# Substitutions in a minibinder against a bacterial DUF2087 protein

The target is a bacterial DUF2087 domain-containing protein.

Target sequence: MTAENQLVEESDTRFIKGYFREGPNGPLAFFPTKEKKRLAILRRLINRFDPQRTYTEKEVNEILAETFPDYAILRRNLVEYGFLDRYADGSCYWVKC

Starting binder sequence: DEAAFQRLLSLLAILYRALFELRTIQEGIAGGRRPNSPAARRRARELRRLIRRTIRAIRRLYRRYPDDPDFAFTRDDFDGFVADLRRLLAQQ

Backbone model:
Amino acid sequence: MTAENQLVEESDTRFIKGYFREGPNGPLAFFPTKEKKRLAILRRLINRFDPQRTYTEKEVNEILAETFPDYAILRRNLVEYGFLDRYADGSCYWVKC
Amino acid sequence: DEAAFQRLLSLLAILYRALFELRTIQEGIAGGRRPNSPAARRRARELRRLIRRTIRAIRRLYRRYPDDPDFAFTRDDFDGFVADLRRLLAQQ
């Protein structure tokens, strides 16, 4: 673990509590720009999905909209970073890994 | 100062939401999904005023707490949001 990674991990703990001000299962205050911060948030968000079922895009949006009004950016990032998977047409989503 | 840090996080949230709404209005107009109506223009002006006030408030907090590591940690979020604003204003 490099010194930079150590500092990021410690800072992630502080800001995660600030970004999820009502706890890790509550609403997200804002979605940061930097990848490491985004990944930390997405690791929390994937736990709101049941790995044993599939979802329509509307169902994914409804779950994420409870967390954050800009739910589309969350959905796109969950897919891009490999937390959710989907068919190319968006007809079905599921937890990946 | 924990209370001041919580105020900073709240202001960053306000800034993000205002930028999100402004982008939604502008992209809807540009994409032909909504008219460039007087109501849309009025709301966009309100959002730009809110954004400016919020940026000023955030900058005041950064100036008041120049050596606080929690404040410093959030600076990349703020800079990213300001960059988003610049892109939105350039599209007008």

All structures and outcomes here are computed predictions, not measurements, and real binding may differ.

## 1. S10D

What happens when Ser10, in the binder's first helix, becomes aspartate?

Prediction: S10D is expected to hurt binding greatly. The serine's hydrogen bond to target Arg21 becomes a salt bridge, which looks attractive in isolation. However, binder Gln6 loses its own hydrogen bond to that arginine, and binder Leu9 and Ala13 leave target Gly18 and Ala29, respectively. The new charge pair seems to cost the helix its wider fit. The starting sequence remains the working design, the one each mutant is built on and compared with.

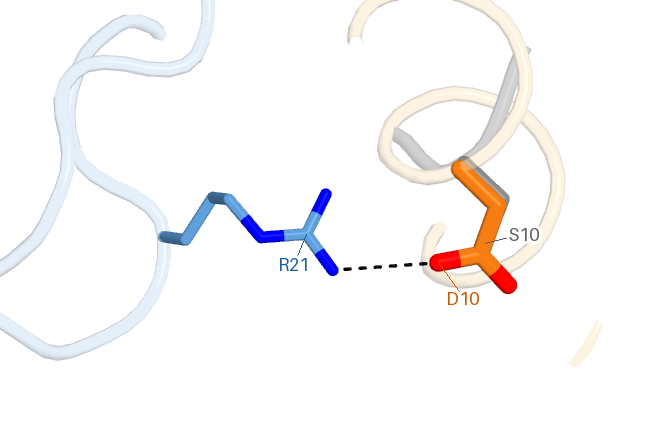
S10D beside target Arg21, with the old binder overlaid on the new pose, the old side chain gray, the new one orange and the target blue. Only one of the repeated predictions is pictured each time, with dashes for its possible hydrogen bonds; only those that persist from model to model count as bonds in the text.

## 2. L12I+F73H

How does the binder fare with isoleucine for Leu12 in helix 1 and histidine for Phe73 in helix 3?

Prediction: Together, L12I+F73H are predicted to destabilize the complex severely. In the working design, Leu12 rests against target Phe30, while Phe73 lies on target Phe15 and Lys37. The mutant cannot be placed reliably, so its contacts are unknown. Either the altered branching or the smaller, more polar ring could be responsible.

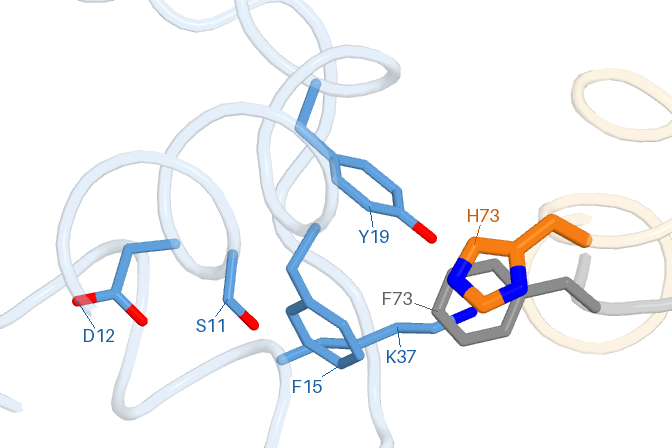
F73H with target Ser11, Asp12, Phe15, Tyr19 and Lys37.

## 3. Y16M

What does methionine do in place of the binder's Tyr16, in helix 1?

Prediction: With Y16M, predicted binding is reduced. Tyrosine touches target Phe30, Phe31, Phe68 and Asp70, and hydrogen-bonds to that aspartate. Methionine keeps only Phe30 and Phe68, and binder Gln6 and Ser10 also lose their hydrogen bonds to target Arg21. A flexible nonpolar chain apparently replaces only part of what the ring and hydroxyl provide.

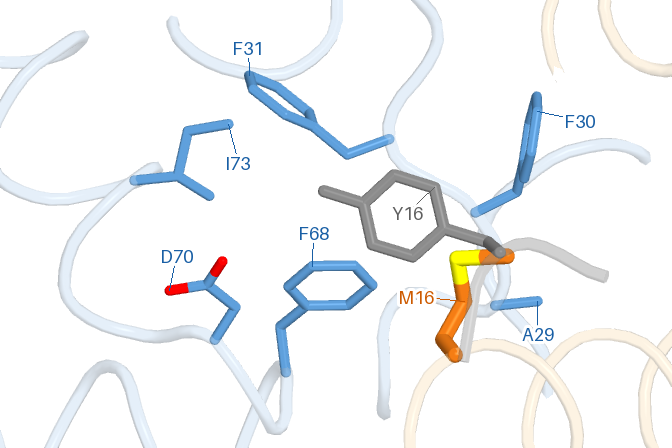
Y16M among target Ala29, Phe30, Phe31, Phe68, Asp70 and Ile73.

## 4. Y16I

What if the same tyrosine becomes isoleucine?

Prediction: Y16I is predicted to diminish binding sharply, and no dependable bound arrangement emerges. Isoleucine is short, branches near the backbone and has no hydroxyl. It probably cannot span the target's aromatic patch, and its side chain offers no hydrogen bond to target Asp70.

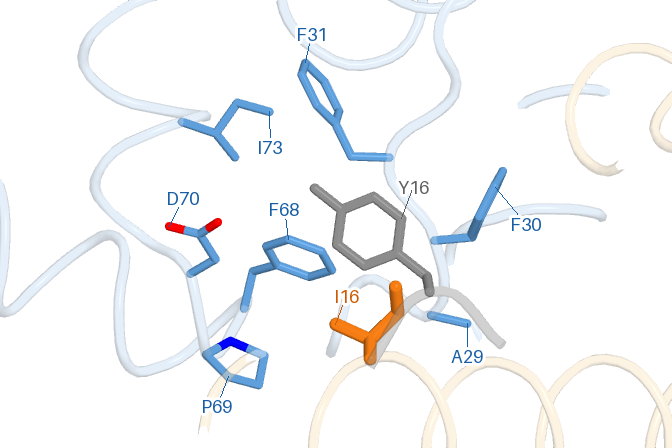
Y16I with target Ala29, Phe30, Phe31, Phe68, Pro69, Asp70 and Ile73.

## 5. D77M

What follows from replacing Asp77, in the binder's third helix, with methionine?

Prediction: D77M is expected to hurt badly. The aspartate hydrogen-bonds to target Tyr19, forms a salt bridge with target Lys37 and sits against target Phe30 and Pro32. The mutant's position is uncertain, but methionine cannot reproduce those polar interactions, a likely reason for the loss.

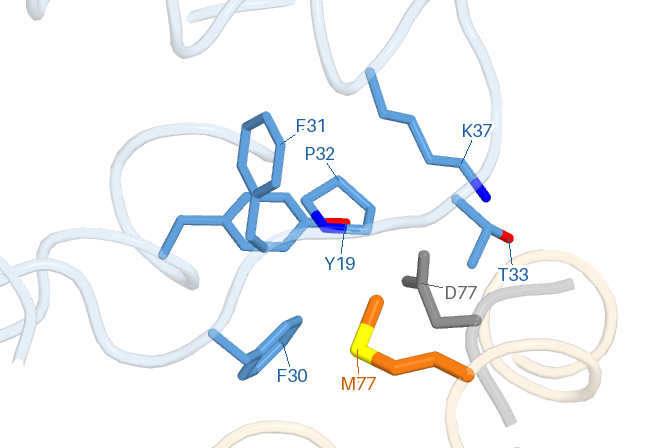
D77M near target Tyr19, Phe30, Phe31, Pro32, Thr33 and Lys37.

## 6. L12I

How does isoleucine at binder position 12 behave on its own?

Prediction: L12I alone is predicted to destabilize the complex severely. Leucine leans on target Phe30, whereas its isomer yields no trustworthy placement. Branching closer to the backbone may spoil that fit or weaken the helix. This substitution could suffice to explain mutant 2, leaving the effect of F73H unknown.

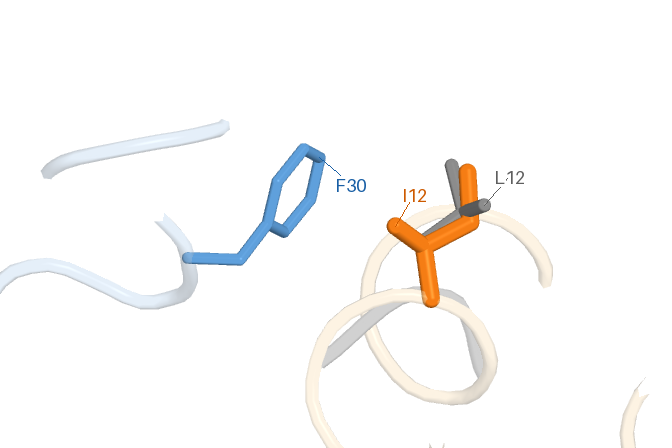
L12I beside target Phe30, overlaid on the working design's pose.

## 7. Y16E+F73N

What is the effect of turning the binder's Tyr16 into glutamate and Phe73 into asparagine?

Prediction: For Y16E+F73N, predicted binding is greatly reduced. Glu16 still touches target Phe30 and Phe68 but gives up target Phe31 and Asp70. Asn73 hydrogen-bonds to target Lys37 and the backbone of target Phe15, without the ring's packing against either. The new polar bonds seem a poor exchange for aromatic contact, although the blame cannot be divided between the substitutions.

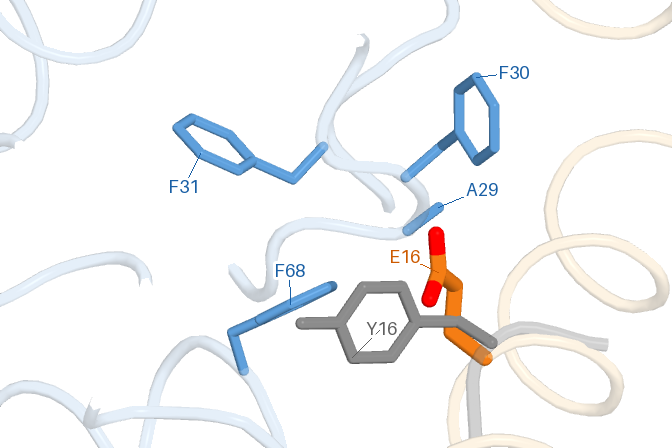
Y16E with target Ala29, Phe30, Phe31 and Phe68, the old binder overlaid on the new pose.

## 8. L9F

How does phenylalanine compare with leucine at position 9 of the binder's first helix?

Prediction: L9F is predicted to diminish binding substantially. Leucine fits against target Gly18 and Phe30, while the mutant has no well-defined bound position. Glycine lets a neighbouring side chain approach the backbone closely, and a larger, rigid ring may not fit there.

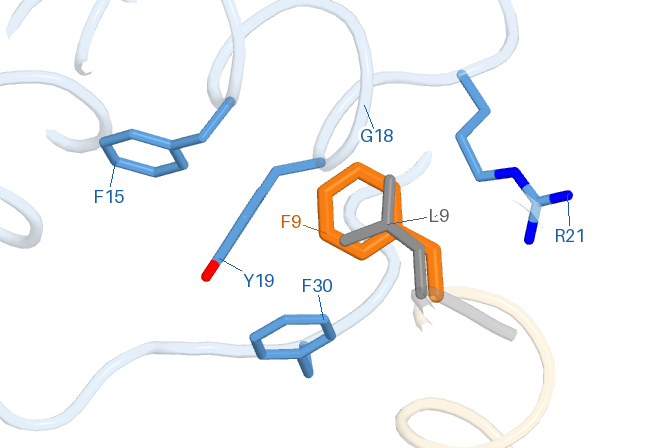
L9F overlaid on the working design's pose, with target Phe15, Gly18, Tyr19, Arg21 and Phe30.

## 9. P69A+F81R

In the binder's third helix, what happens when Pro69 becomes alanine and Phe81 becomes arginine?

Prediction: P69A+F81R leaves predicted binding essentially unchanged and is not carried forward. Position 69 loses a glancing contact with target Arg14. Position 81 trades packing against target Phe30 for a light brush with target Phe31 and Thr33, while binder Asp77 gains a hydrogen bond to the Thr33 backbone. These losses and gains may cancel.

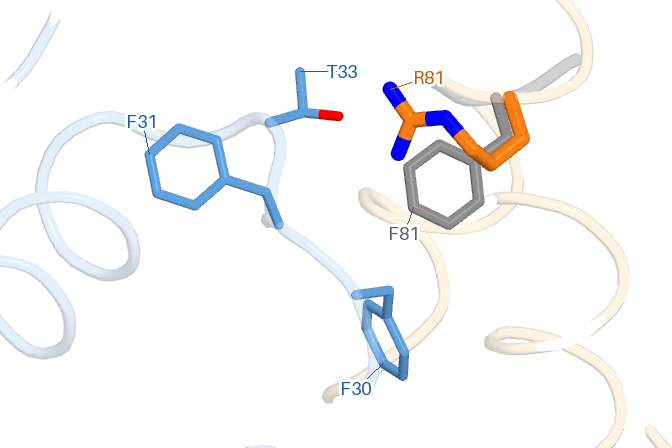
F81R with target Phe30, Phe31 and Thr33.

## 10. D77E

What comes of lengthening the binder's Asp77 to glutamate?

Prediction: D77E is expected to hurt greatly. Glutamate preserves the hydrogen bond to target Tyr19 and the salt bridge to target Lys37, and now packs against the lysine instead of the tyrosine. Neighbouring binder Asp76 loses its salt bridge to that lysine. Taken with D77M, this suggests that the site depends on both charge and length.

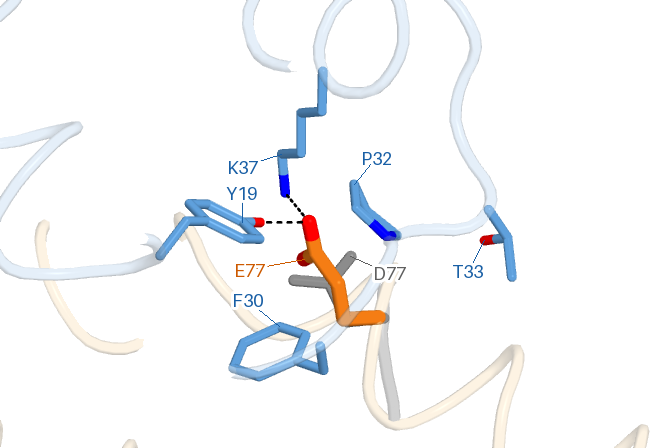
D77E among target Tyr19, Phe30, Pro32, Thr33 and Lys37.

## 11. L12F

What if the binder's Leu12 becomes phenylalanine?

Prediction: With L12F, predicted binding is sharply reduced. A ring might seem a natural partner for target Phe30, which the leucine touches, yet the complex can no longer be modelled with confidence. Since isoleucine also fares poorly, leucine's shape appears to matter beyond its hydrophobicity.

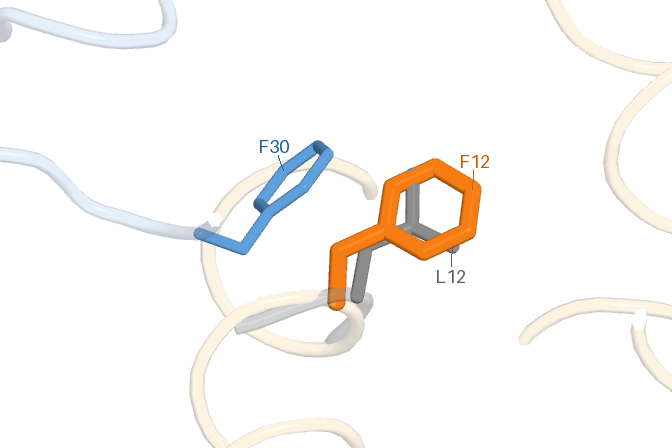
L12F beside target Phe30, overlaid on the working design's pose.

## 12. Y16W+F20V

How does the binder's first helix respond to tryptophan for Tyr16 and valine for Phe20?

Prediction: Y16W+F20V is predicted to destabilize the complex strongly. Tryptophan retains target Phe30, Phe68 and Asp70, but loses Phe31 and the hydrogen bond to the aspartate. Valine touches target Pro69 as well as Asp70, the phenylalanine's partner. Binder Arg23 gains a salt bridge to target Asp70, but binder Asp76 releases target Lys34 and Lys37, and binder Gln6 loses target Arg21. Either substitution might be shifting the whole binder.

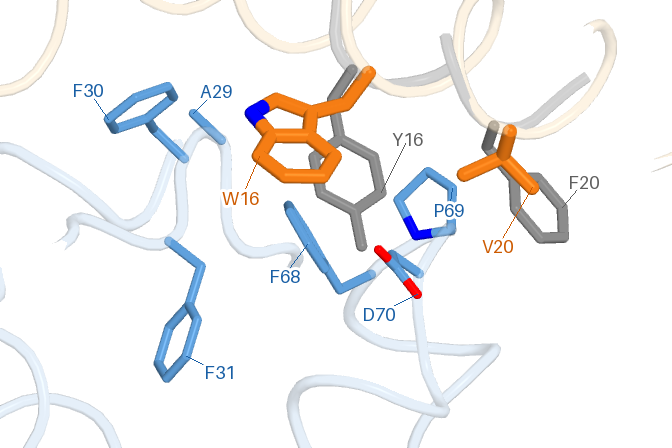
Y16W+F20V with target Ala29, Phe30, Phe31, Phe68, Pro69 and Asp70, the old binder overlaid on the new pose.

## 13. A13L

What does enlarging Ala13 to leucine do in the binder's first helix?

Prediction: A13L is expected to hurt. Like alanine, leucine contacts target Ala29, so the added bulk finds no new partner. Meanwhile binder Tyr16, one turn away, loses target Phe31. A small residue here may let that tyrosine settle fully.

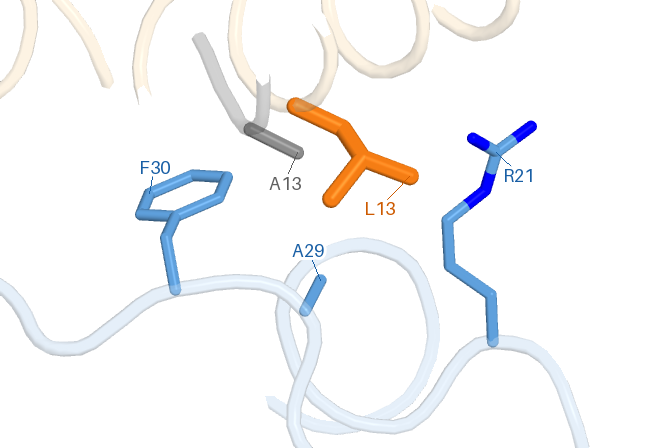
A13L near target Arg21, Ala29 and Phe30.

## 14. F20H

How does histidine serve in place of the binder's Phe20?

Prediction: F20H is predicted to diminish binding greatly. Phenylalanine lies against target Asp70, and although histidine could in principle hydrogen-bond to that residue, no reliable complex results. The smaller, more polar ring may cover this surface less well.

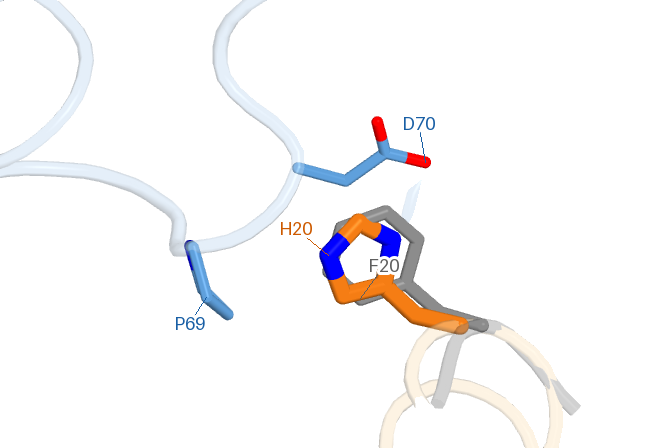
F20H overlaid on the working design's pose, with target Pro69 and Asp70.

## 15. Q26S+P69E

What happens with serine for the binder's Gln26 in helix 1 and glutamate for its Pro69 in helix 3?

Prediction: Q26S+P69E is expected to help, and this mutant becomes the working design. Position 26 has no lasting target contact before or after. Where proline only grazes target Arg14, Glu69 forms a salt bridge, taking over from binder Asp70. Binder Leu9, Asp70 and Phe73 gain contacts with target Tyr19, Phe15 and Asp12, respectively. Extra negative charge near the arginine is a plausible benefit, but neither substitution is tested alone.

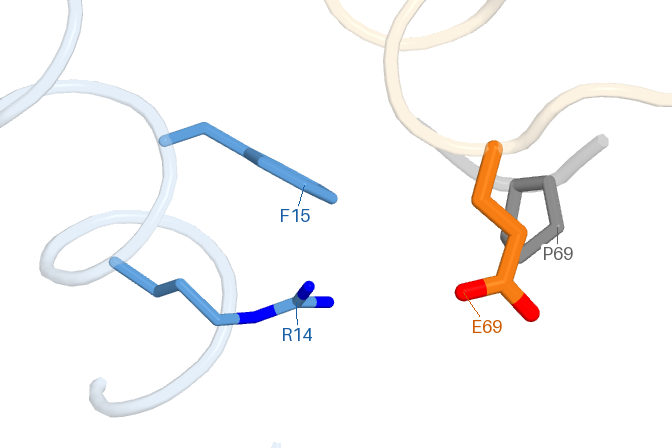
P69E with target Arg14 and Phe15.

## 16. F81Y

What is the effect of changing the binder's Phe81, in helix 3, to tyrosine?

Prediction: F81Y is predicted to stabilize the complex and joins the working design. The ring stays against target Phe30 and adds Thr33, and the residue now hydrogen-bonds to the backbone of target Phe31. The packing gained in mutant 15 disappears, but binder Gln6 and Leu9 make new contacts with target Arg21. Tyrosine probably suits this site because it adds a polar anchor while keeping the aromatic contact that arginine gives up.

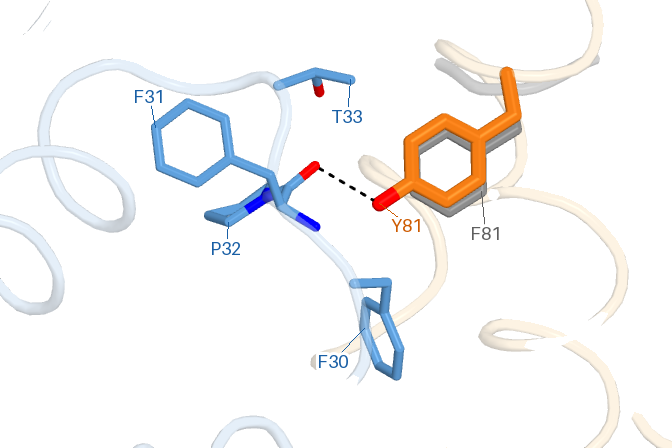
F81Y with target Phe30, Phe31, Pro32 and Thr33.

## 17. F20Y

What does the same change to tyrosine do at the binder's Phe20?

Prediction: With F20Y, predicted binding is reduced, so phenylalanine stays. In the current working design it covers target Pro69 and Asp70, whereas tyrosine keeps only Asp70. Binder Ala13 also loses target Ala29, and new contacts from binder Glu2 and Phe5 to target Lys17 apparently do not compensate. Together with F20H, this points to a preference for a nonpolar ring.

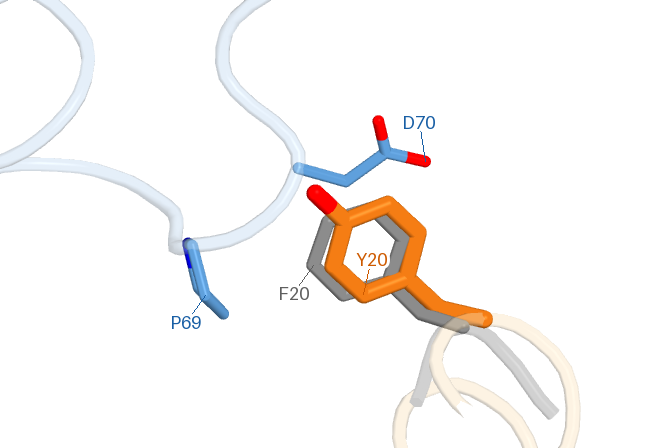
F20Y beside target Pro69 and Asp70.

## 18. T74Y

What if Thr74, in the binder's third helix, becomes tyrosine?

Prediction: T74Y is predicted to boost binding and is kept. Threonine scarcely reaches target Lys37. Tyrosine lies against target Gly18, Tyr19 and Phe30 and hydrogen-bonds to the backbone of target Arg14 and Gly18, while binder Phe73 gains contact with that arginine. The longer side chain seems to fill unused space that offers partners for both ring and hydroxyl.

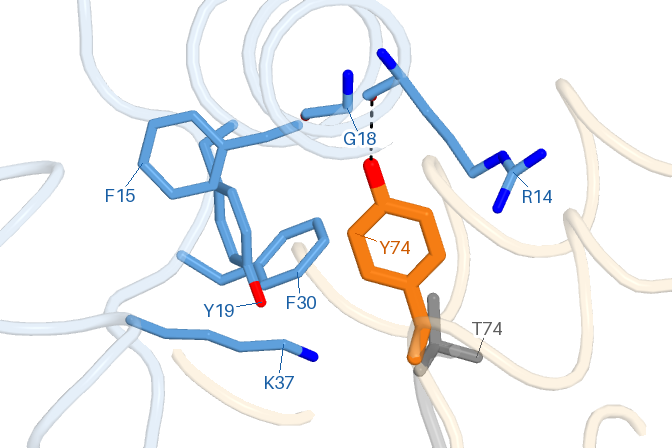
T74Y among target Arg14, Phe15, Gly18, Tyr19, Phe30 and Lys37.

## The final design

The best design carries Q26S+P69E+T74Y+F81Y. Its predicted binding is greatly improved over the start, and its interface is modelled with confidence.

Final binder sequence: DEAAFQRLLSLLAILYRALFELRTISEGIAGGRRPNSPAARRRARELRRLIRRTIRAIRRLYRRYPDDEDFAFYRDDFDGYVADLRRLLAQQ

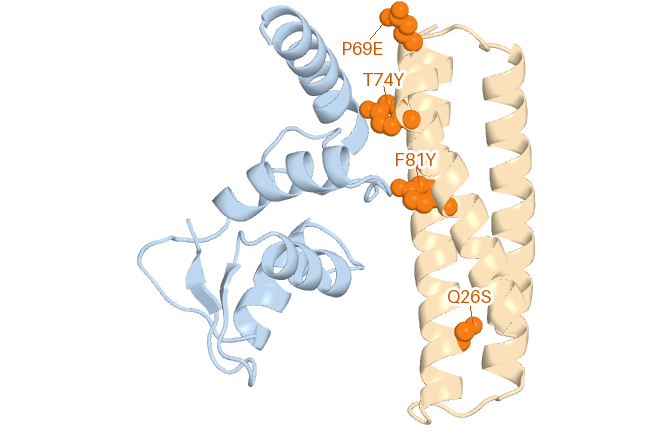
The whole final complex, with the target pale blue, the binder pale orange and the side chains that differ from the start as orange spheres.

## What this target wants from a binder

The predictions favor surrounding target Phe30 with closely fitted side chains: leucines at binder positions 9 and 12, and tyrosines at 16, 74 and 81. Each tyrosine combines packing with hydrogen bonding. Small Ala13 and nonpolar Phe20 are preferred along helix 1. Binder Phe73 covers target Phe15 and Lys37, though its own contribution is never isolated.

Around this core, the favored design keeps binder Gln6 and Ser10 on target Arg21, and binder Asp76 and Asp77 on target Lys37. An acid near target Arg14 also appears suitable, but in the final complex that salt bridge belongs to binder Asp70, so the role of Glu69 remains uncertain.

The predictions argue against reshaping the two leucines, replacing Tyr16, enlarging Ala13, putting aspartate at 10 or a polar ring at 20, and lengthening or neutralizing Asp77. They favor extending side chains toward unused target surface and backbone while leaving the established core in place.